Student: An arginine on a loop, beside strands bearing aromatic side chains, marks this site on a MoaD/ThiS family protein from Chloroflexota.

The target sequence is: MKVNFYATLRAIVGTKTVEIDLNHGATIEHLVHAIVKRYPALREQLIDEQGNLQGHIHIFVNGRDVYYLEKDYKTPLQAEDRIDIFPPVGGGQTA

The starting antibody Fv is: VH: EVQLVQSGAEVKKPGSSVKVSCKASGGSVNKNAISWVRQAPGQGLEWMGVIIAILGFENYAQKFQGRVTITADESTSTAYMELSSLRSEDTAVYYCARGPYHSFGIGYWGQGTLVTVSS VL: NFMLTQPHSVSESPGKTVTISCTRSSGSITRNYVQWYQQRPGSAPTTVIYENKPFPSGVPDRFSGSIDSSSNSASLTISGLKTEDEADYYCQSLDNRTSEGVFGGGTKLTVL

Computed backbone of the complex, before any changes:
């Protein structure tokens, strides 16, 4: 699946878009761990000291914040999904 | 609340370009998604594209790819839509719209700008 | 892109309840928010349903949105109809593949 990184996260990764290969039915948590394994410098940006996703990091699946706002931790990802990962952005989450 | 104020009506000849402005007050132009939507006379709403300037993101409907450019200027709190190679079918009211950066949903709409393309 | 199909028109009397449907032609409607916009004649659209809820600024609770996965459709429900509700109504959802905000064809609501 295609994963897009923005702003400071893009600077750490060195590119806008990466391909991450995951099994069918993989969740956001599987995706985060795969990303951190490939890009260890993202660990502190994405994961807290307990190994949970940072509460202020937004991962959008087709424009939906399924993890942070909807609290659907087991949402299965599909190969055609567009994944967008944003650092903390002051404002802009509301209309 | 947020207000979006668009530039005035324009009359254009076929083959020319138009650039419509959208000034935001009471909110950000570069931290939110700014969408452009048009409506031909007697027709429905048609999505044209979006910019999220702080994220370096733009996307255009396939129908307009290559003819539309959406930009934003944070210093003036103004977004722009430019449509080139105009033809009579481009006669429409053009709306800017503001929503959250993640869903392309729209919360606030501009008043609309009539663009008339006539020979 | 998928299509969002709405009835061309619906009508109902003041004080009654009306439902406007929005059916997605391919892919599941449940994977994205469905937005709803109101457009009175000669006016710009305004948002009535945003992120599955009435828009916080100025939209009364008698406006509600719902999703029916079995019919692959969204619905706008307006209870206690008022003459001021007479307008065109548009649904919208994201196309996940193209990242485009697809609009339905619109529904003209006539009150009375």

How should I read its variants?

Tutor: All structures are computed, and each edit's effect is inferred from a prediction of the interface, not measured. H: and L: mark the antibody's heavy and light chains, each numbered sequentially, and unprefixed residues are the target's. Each variant is built on and compared with the best design so far, the template.

Student: What happens with L:p.Leu94Ser and L:p.Asn96Ser, two serines in CDR-L3?

Tutor: The starting design has no reliable pose, so the old residues have no assignable partners. The pair ranks worse. The variant's placement is also uncertain, leaving no contacts to explain the decline.

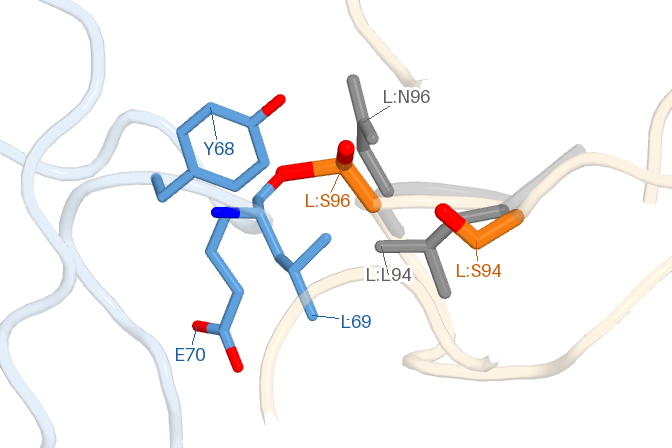
L:p.Leu94Ser and L:p.Asn96Ser are shown near Tyr68, Leu69 and Glu70, with the old binder overlaid on the new pose, old side chains gray, new ones orange and target residues blue. In every panel, a dashed line is a polar contact in that particular model; some don't hold up in repeat predictions, and the text doesn't count them.

Student: And H:p.His102Trp, in CDR-H3?

Tutor: The histidine's partners are likewise unknown. Predicted binding is reduced. A larger ring may be harder to accommodate, but there is no dependable pose to check that against.

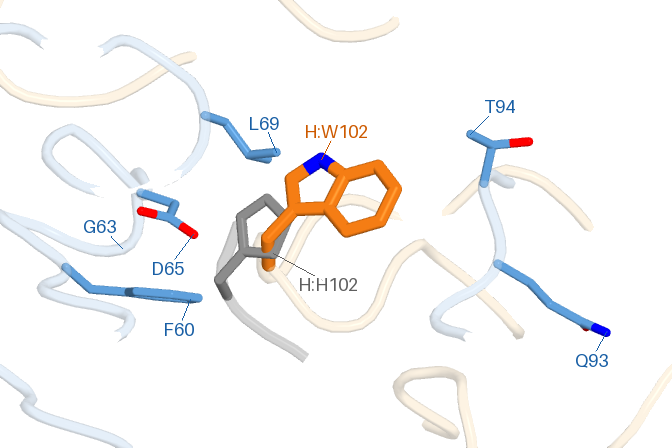
H:p.His102Trp is shown with Phe60, Gly63, Asp65 and Leu69.

Student: What about L:p.Ser99Ala, which removes a hydroxyl from CDR-L3?

Tutor: The serine cannot be placed against the target either. This variant ranks far better and becomes the template. A defined pose appears, with L:Ala99 resting against Arg82. Arginine has a hydrocarbon stem beneath its charged tip, and a methyl group may suit that surface better than a hydroxyl that needs a hydrogen-bond partner.

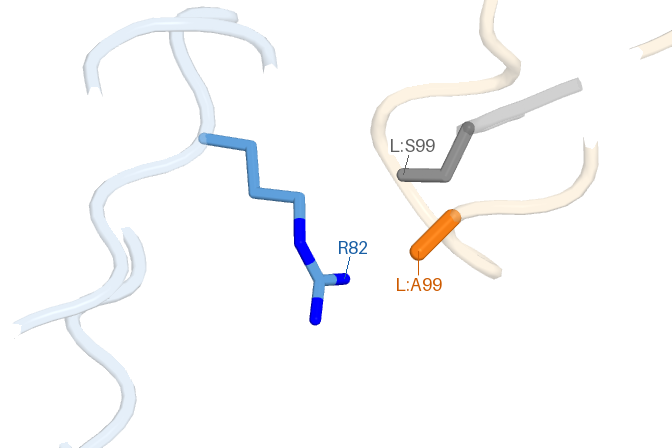
L:p.Ser99Ala is shown beside Arg82.

Student: Suppose H:p.Ser103Asp comes with L:p.Ala99Ser.

Tutor: H:Ser103 in CDR-H3 only grazes Phe60, Gly63 and Arg64, while L:Ala99 meets Arg82. Predicted affinity decreases sharply, and the pose becomes uncertain. Restoring the light-chain serine could account for that alone, so we learn little about the aspartate.

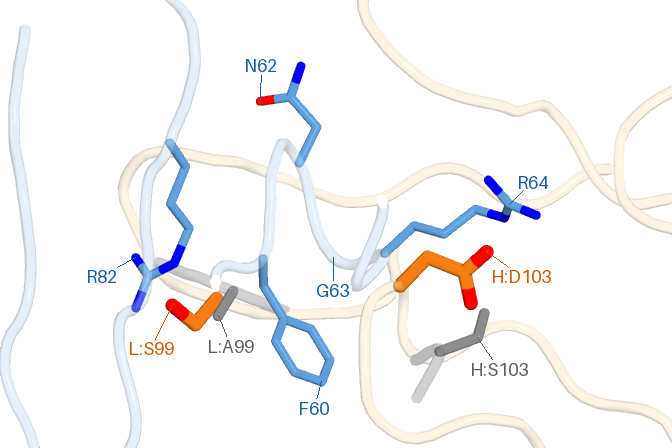
H:p.Ser103Asp and L:p.Ala99Ser are overlaid on the template's pose near Phe60, Gly63, Arg64 and Arg82.

Student: How does H:p.Leu55Asn fare?

Tutor: This CDR-H2 leucine lies against His58, Phe60 and Phe86, an aromatic patch on the target's strands. The modelled interaction gets much weaker, with no settled pose. Asparagine is close to leucine in size but polar, which suggests the patch needs nonpolar cover.

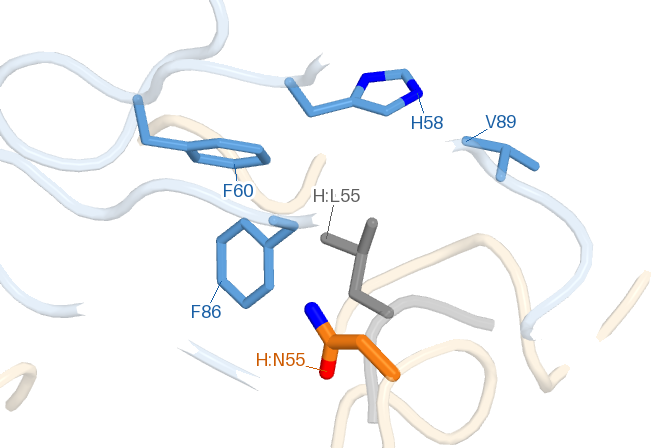
H:p.Leu55Asn is overlaid on the template's pose with His58, Phe60, Phe86 and Val89.

Student: What does L:p.Arg31Ile do in CDR-L1?

Tutor: The arginine forms a salt bridge with Asp81, has a backbone hydrogen bond with Asn62, and leans on Gln78 and Glu80. Its replacement ranks far worse and cannot be placed reliably. Isoleucine probably lacks both the reach and the positive charge that suit this acidic loop.

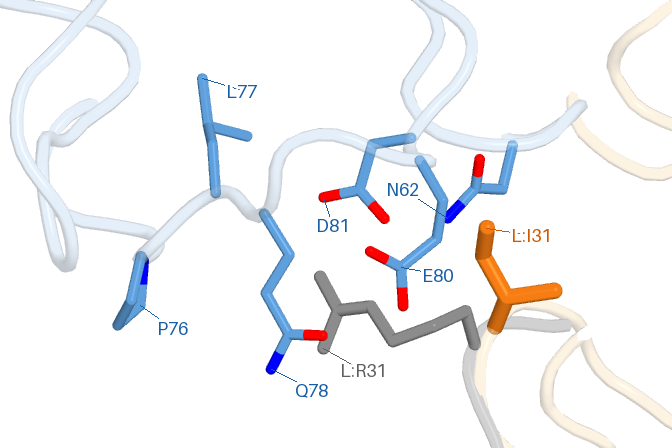
L:p.Arg31Ile is overlaid on the template's pose among Asn62, Gln78, Glu80 and Asp81.

Student: And L:p.Glu51Val together with L:p.Ala99Gly?

Tutor: L:Glu51 in CDR-L2 lies against Arg64 and forms a salt bridge with it, and L:Ala99 contacts Arg82. Predicted binding is greatly reduced. Valine still touches Arg64 but cannot pair with its charge, while glycine scarcely reaches Arg82. Either loss could matter, and this variant cannot separate them.

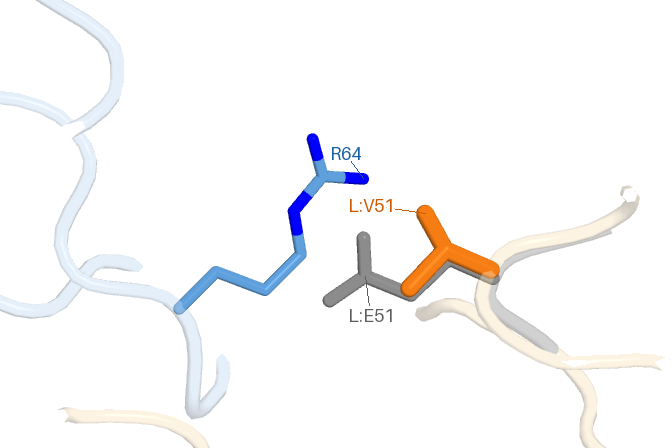
L:p.Glu51Val is shown beside Arg64.

Student: What about H:p.Ser103His on its own?

Tutor: The serine makes only glancing contact with Phe60, Gly63 and Arg64. With histidine, the design ranks far worse and has no trustworthy pose. Light contact need not mean spare room: the loop may depend on a small residue here to hold its shape against the target.

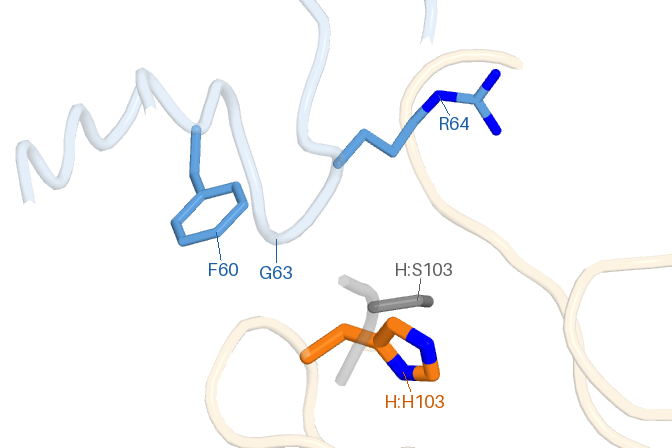
H:p.Ser103His is shown with Phe60, Gly63 and Arg64.

Student: What follows from L:p.Leu94Arg?

Tutor: In the template, this leucine sits against Asn62. Predicted affinity decreases steeply, and no clear pose remains. A long, charged side chain may fit poorly against that loop. A preference for moderate nonpolar bulk would also agree with the earlier serine variant, although that carried a second edit.

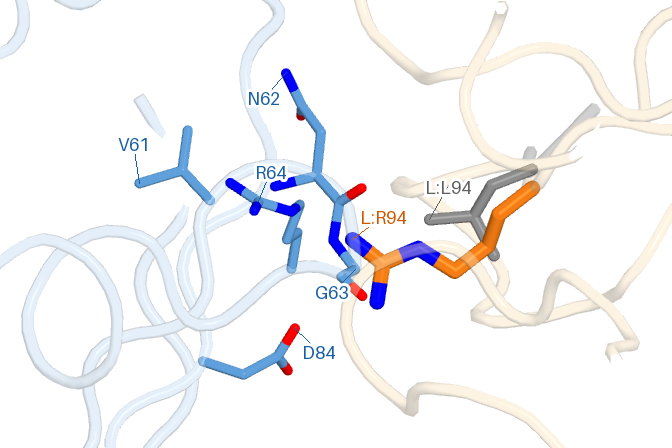
L:p.Leu94Arg is overlaid on the template's pose near Asn62, Gly63, Arg64 and Asp84.

Student: How about H:p.Phe57Arg with L:p.Tyr33Pro?

Tutor: H:Phe57 in CDR-H2 nestles against Tyr6 and Phe86, and L:Tyr33 in CDR-L1 against Arg64. Together the edits make the modelled interaction much weaker and its geometry uncertain. Arginine puts a charge where aromatic rings met, and proline may distort its loop, but neither can be blamed individually.

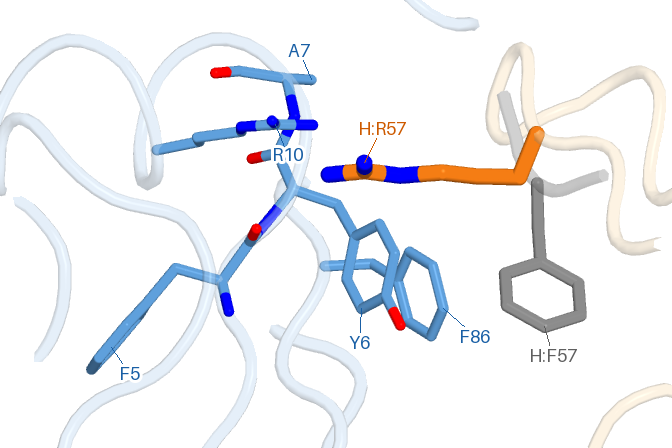
H:p.Phe57Arg is overlaid on the template's pose near Tyr6, Arg10 and Phe86.

Student: What happens with H:p.Phe104Ile in CDR-H3?

Tutor: The phenylalanine covers Phe60 and Gly63, and its backbone hydrogen-bonds to that of Gly63. Predicted binding is reduced. Isoleucine merely brushes Gly63, the hydrogen bond is gone, and L:Glu51 loses its packing against Arg64. Hydrophobicity alone seems insufficient, perhaps because a flat ring reaches surface that a shorter, branched side chain cannot.

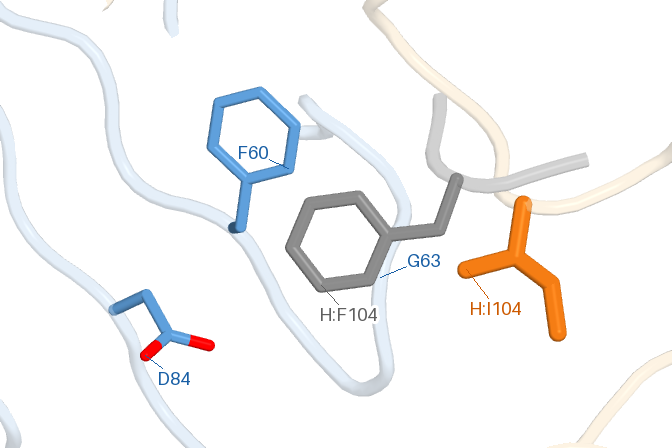
H:p.Phe104Ile is shown with Phe60, Gly63 and Asp84.

Student: And H:p.Leu55Trp combined with H:p.Phe104Leu?

Tutor: Both old residues touch Phe60, with H:Leu55 also meeting His58 and Phe86, and H:Phe104 meeting Gly63. The combination ranks far worse, without a credible pose. Tryptophan may be too bulky, leucine may be a poor substitute for the ring, or both.

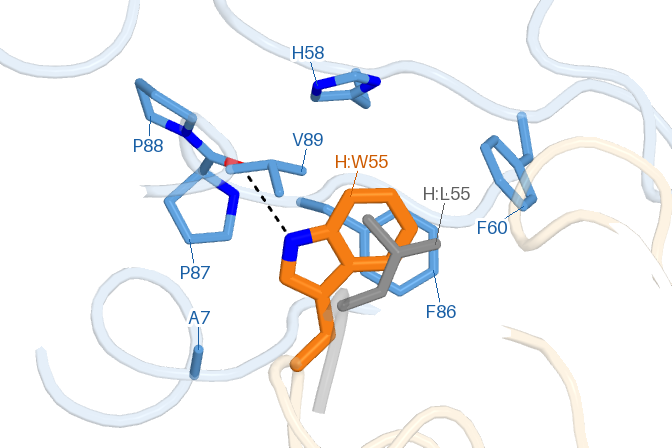
H:p.Leu55Trp is shown with His58, Phe60, Phe86 and Val89.

Student: What about H:p.Leu55Tyr combined with L:p.Tyr33Gln?

Tutor: The leucine covers His58, Phe60 and Phe86, and the light-chain tyrosine lies against Arg64. Predicted affinity increases, and both edits enter the template. H:Tyr55 keeps the leucine's partners, hydrogen-bonds to His58 and reaches Val89. L:Gln33 still meets Arg64, while H:Phe104 gains contact with Asp84 and Phe86. Fuller coverage of the strands might help, but the gain belongs to the pair.

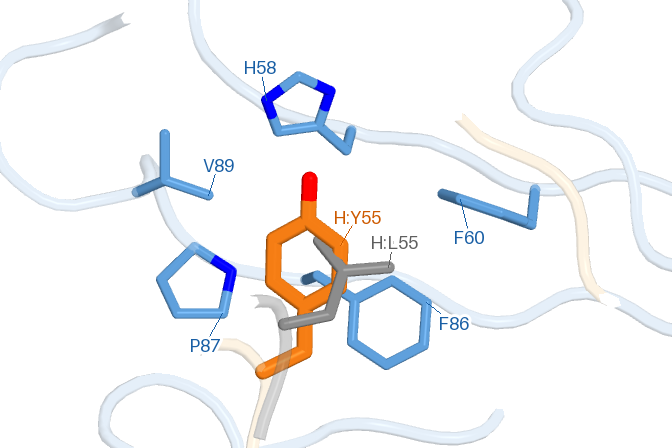
H:p.Leu55Tyr is shown with His58, Phe60, Phe86 and Val89.

Student: How does H:p.His102Gly fare?

Tutor: The histidine touches Asp65, Tyr68 and Leu69, and hydrogen-bonds to Asp65 through both side chain and backbone. Predicted binding is improved, making this the template. Glycine keeps the backbone bond with Asp65, and both it and H:Tyr101 gain backbone hydrogen bonds to Arg64, though L:Glu51 loses its packing there. Glycine's small size and flexibility probably let the main chain settle around Arg64, which also fits the poorer result with tryptophan.

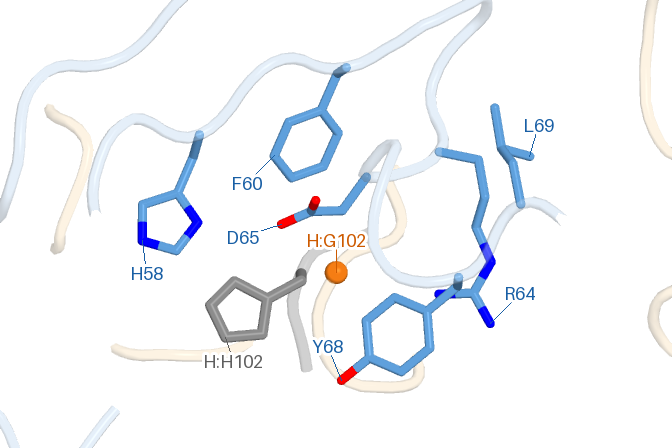
H:p.His102Gly is shown with Arg64, Asp65, Tyr68 and Leu69.

Student: What if H:p.Tyr55Leu now restores the leucine?

Tutor: The tyrosine rests on His58, Phe60 and Phe86, with its hydrogen bond to His58. Predicted binding is essentially unchanged, and the template keeps tyrosine. Leucine covers the same residues without that bond. Elsewhere, the backbone bonds to Arg64 and the contact of H:Phe104 with Phe86 disappear, while H:Tyr101 picks up Leu69. Covering the patch thus seems to matter more than bonding to His58. L:Gln33 may have contributed to the earlier paired gain, but the background now differs, so that remains uncertain.

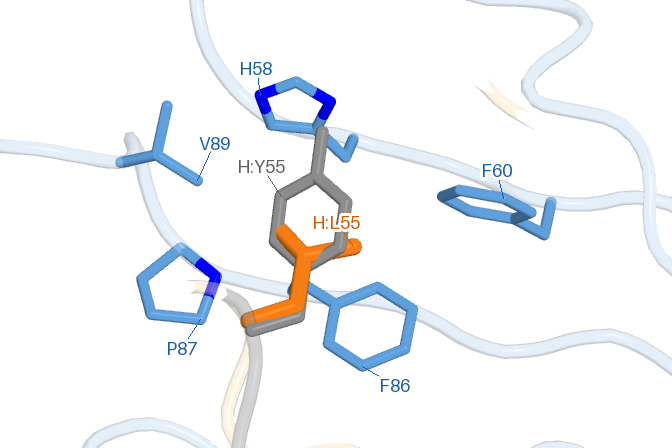
H:p.Tyr55Leu is shown with His58, Phe60, Phe86 and Val89.

Student: And H:p.Lys31Leu with H:p.Ser103Phe?

Tutor: H:Lys31 in CDR-H1 has no consistent partner, while H:Ser103 now lies against Arg64. The modelled interaction gets far weaker. The pose shifts: H:Leu31 skims Val89, L:Gln33 regains contact with Arg64, and H:Phe103 settles on Phe60 and Gly63, bonding to the latter's backbone. Meanwhile, H:Tyr101 and H:Gly102 lose their backbone bonds to Arg64, and H:Gly102 its bond to Asp65. The new ring may pull CDR-H3 out of register, although the two edits are not separated.

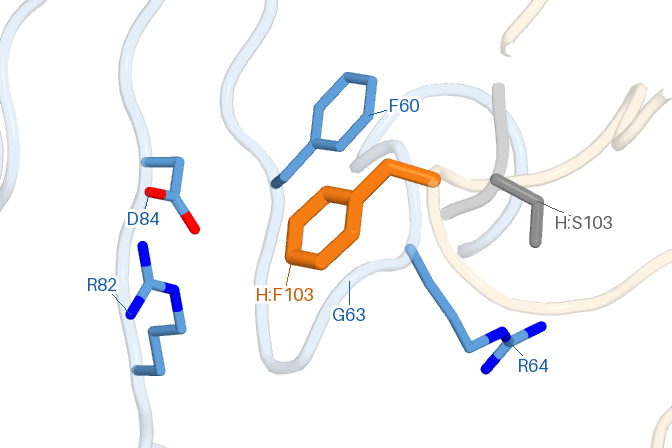
H:p.Ser103Phe is shown with Phe60, Gly63, Arg64, Arg82 and Asp84.

Student: Which design stands best overall?

Tutor: The template carrying L:p.Ser99Ala, H:p.Leu55Tyr, L:p.Tyr33Gln and H:p.His102Gly. It ranks far better than the start, and its interface is predicted with confidence.

Its sequence is: VH: EVQLVQSGAEVKKPGSSVKVSCKASGGSVNKNAISWVRQAPGQGLEWMGVIIAIYGFENYAQKFQGRVTITADESTSTAYMELSSLRSEDTAVYYCARGPYGSFGIGYWGQGTLVTVSS VL: NFMLTQPHSVSESPGKTVTISCTRSSGSITRNQVQWYQQRPGSAPTTVIYENKPFPSGVPDRFSGSIDSSSNSASLTISGLKTEDEADYYCQSLDNRTAEGVFGGGTKLTVL

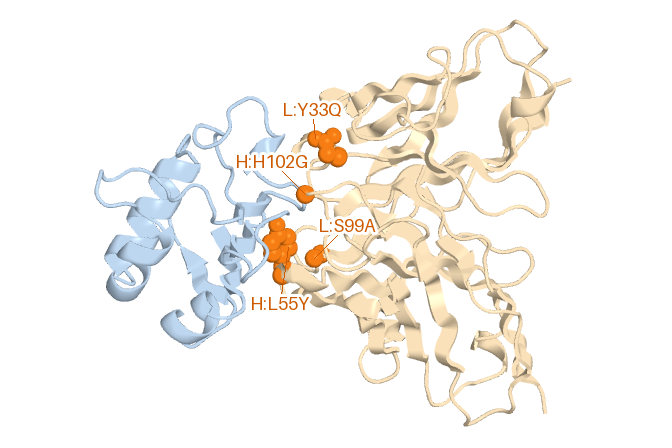
The whole final complex is shown with the target pale blue, the binder pale orange and the side chains that differ from the start as orange spheres.

Student: So what does this target want from a binder?

Tutor: The predictions favor nonpolar cover for its aromatic strands: tyrosine or leucine at H:55, phenylalanine at H:104 and probably a ring at H:57. Along Gly63, Arg64 and Asp65, they favor backbone hydrogen bonds from CDR-H3, with small residues such as H:Gly102 and H:Ser103. From the light chain, they favor L:Arg31 opposite Asp81, L:Leu94 against Asn62 and L:Ala99 against Arg82. L:Glu51 pairs with Arg64, and L:Asn96 hydrogen-bonds to Asn62, Glu80 and Arg82, though neither is edited alone.

They disfavor a small polar residue at H:55, bulk at H:102 or H:103, losing the ring at H:104, a nonpolar replacement at L:31, arginine at L:94 and serine at L:99.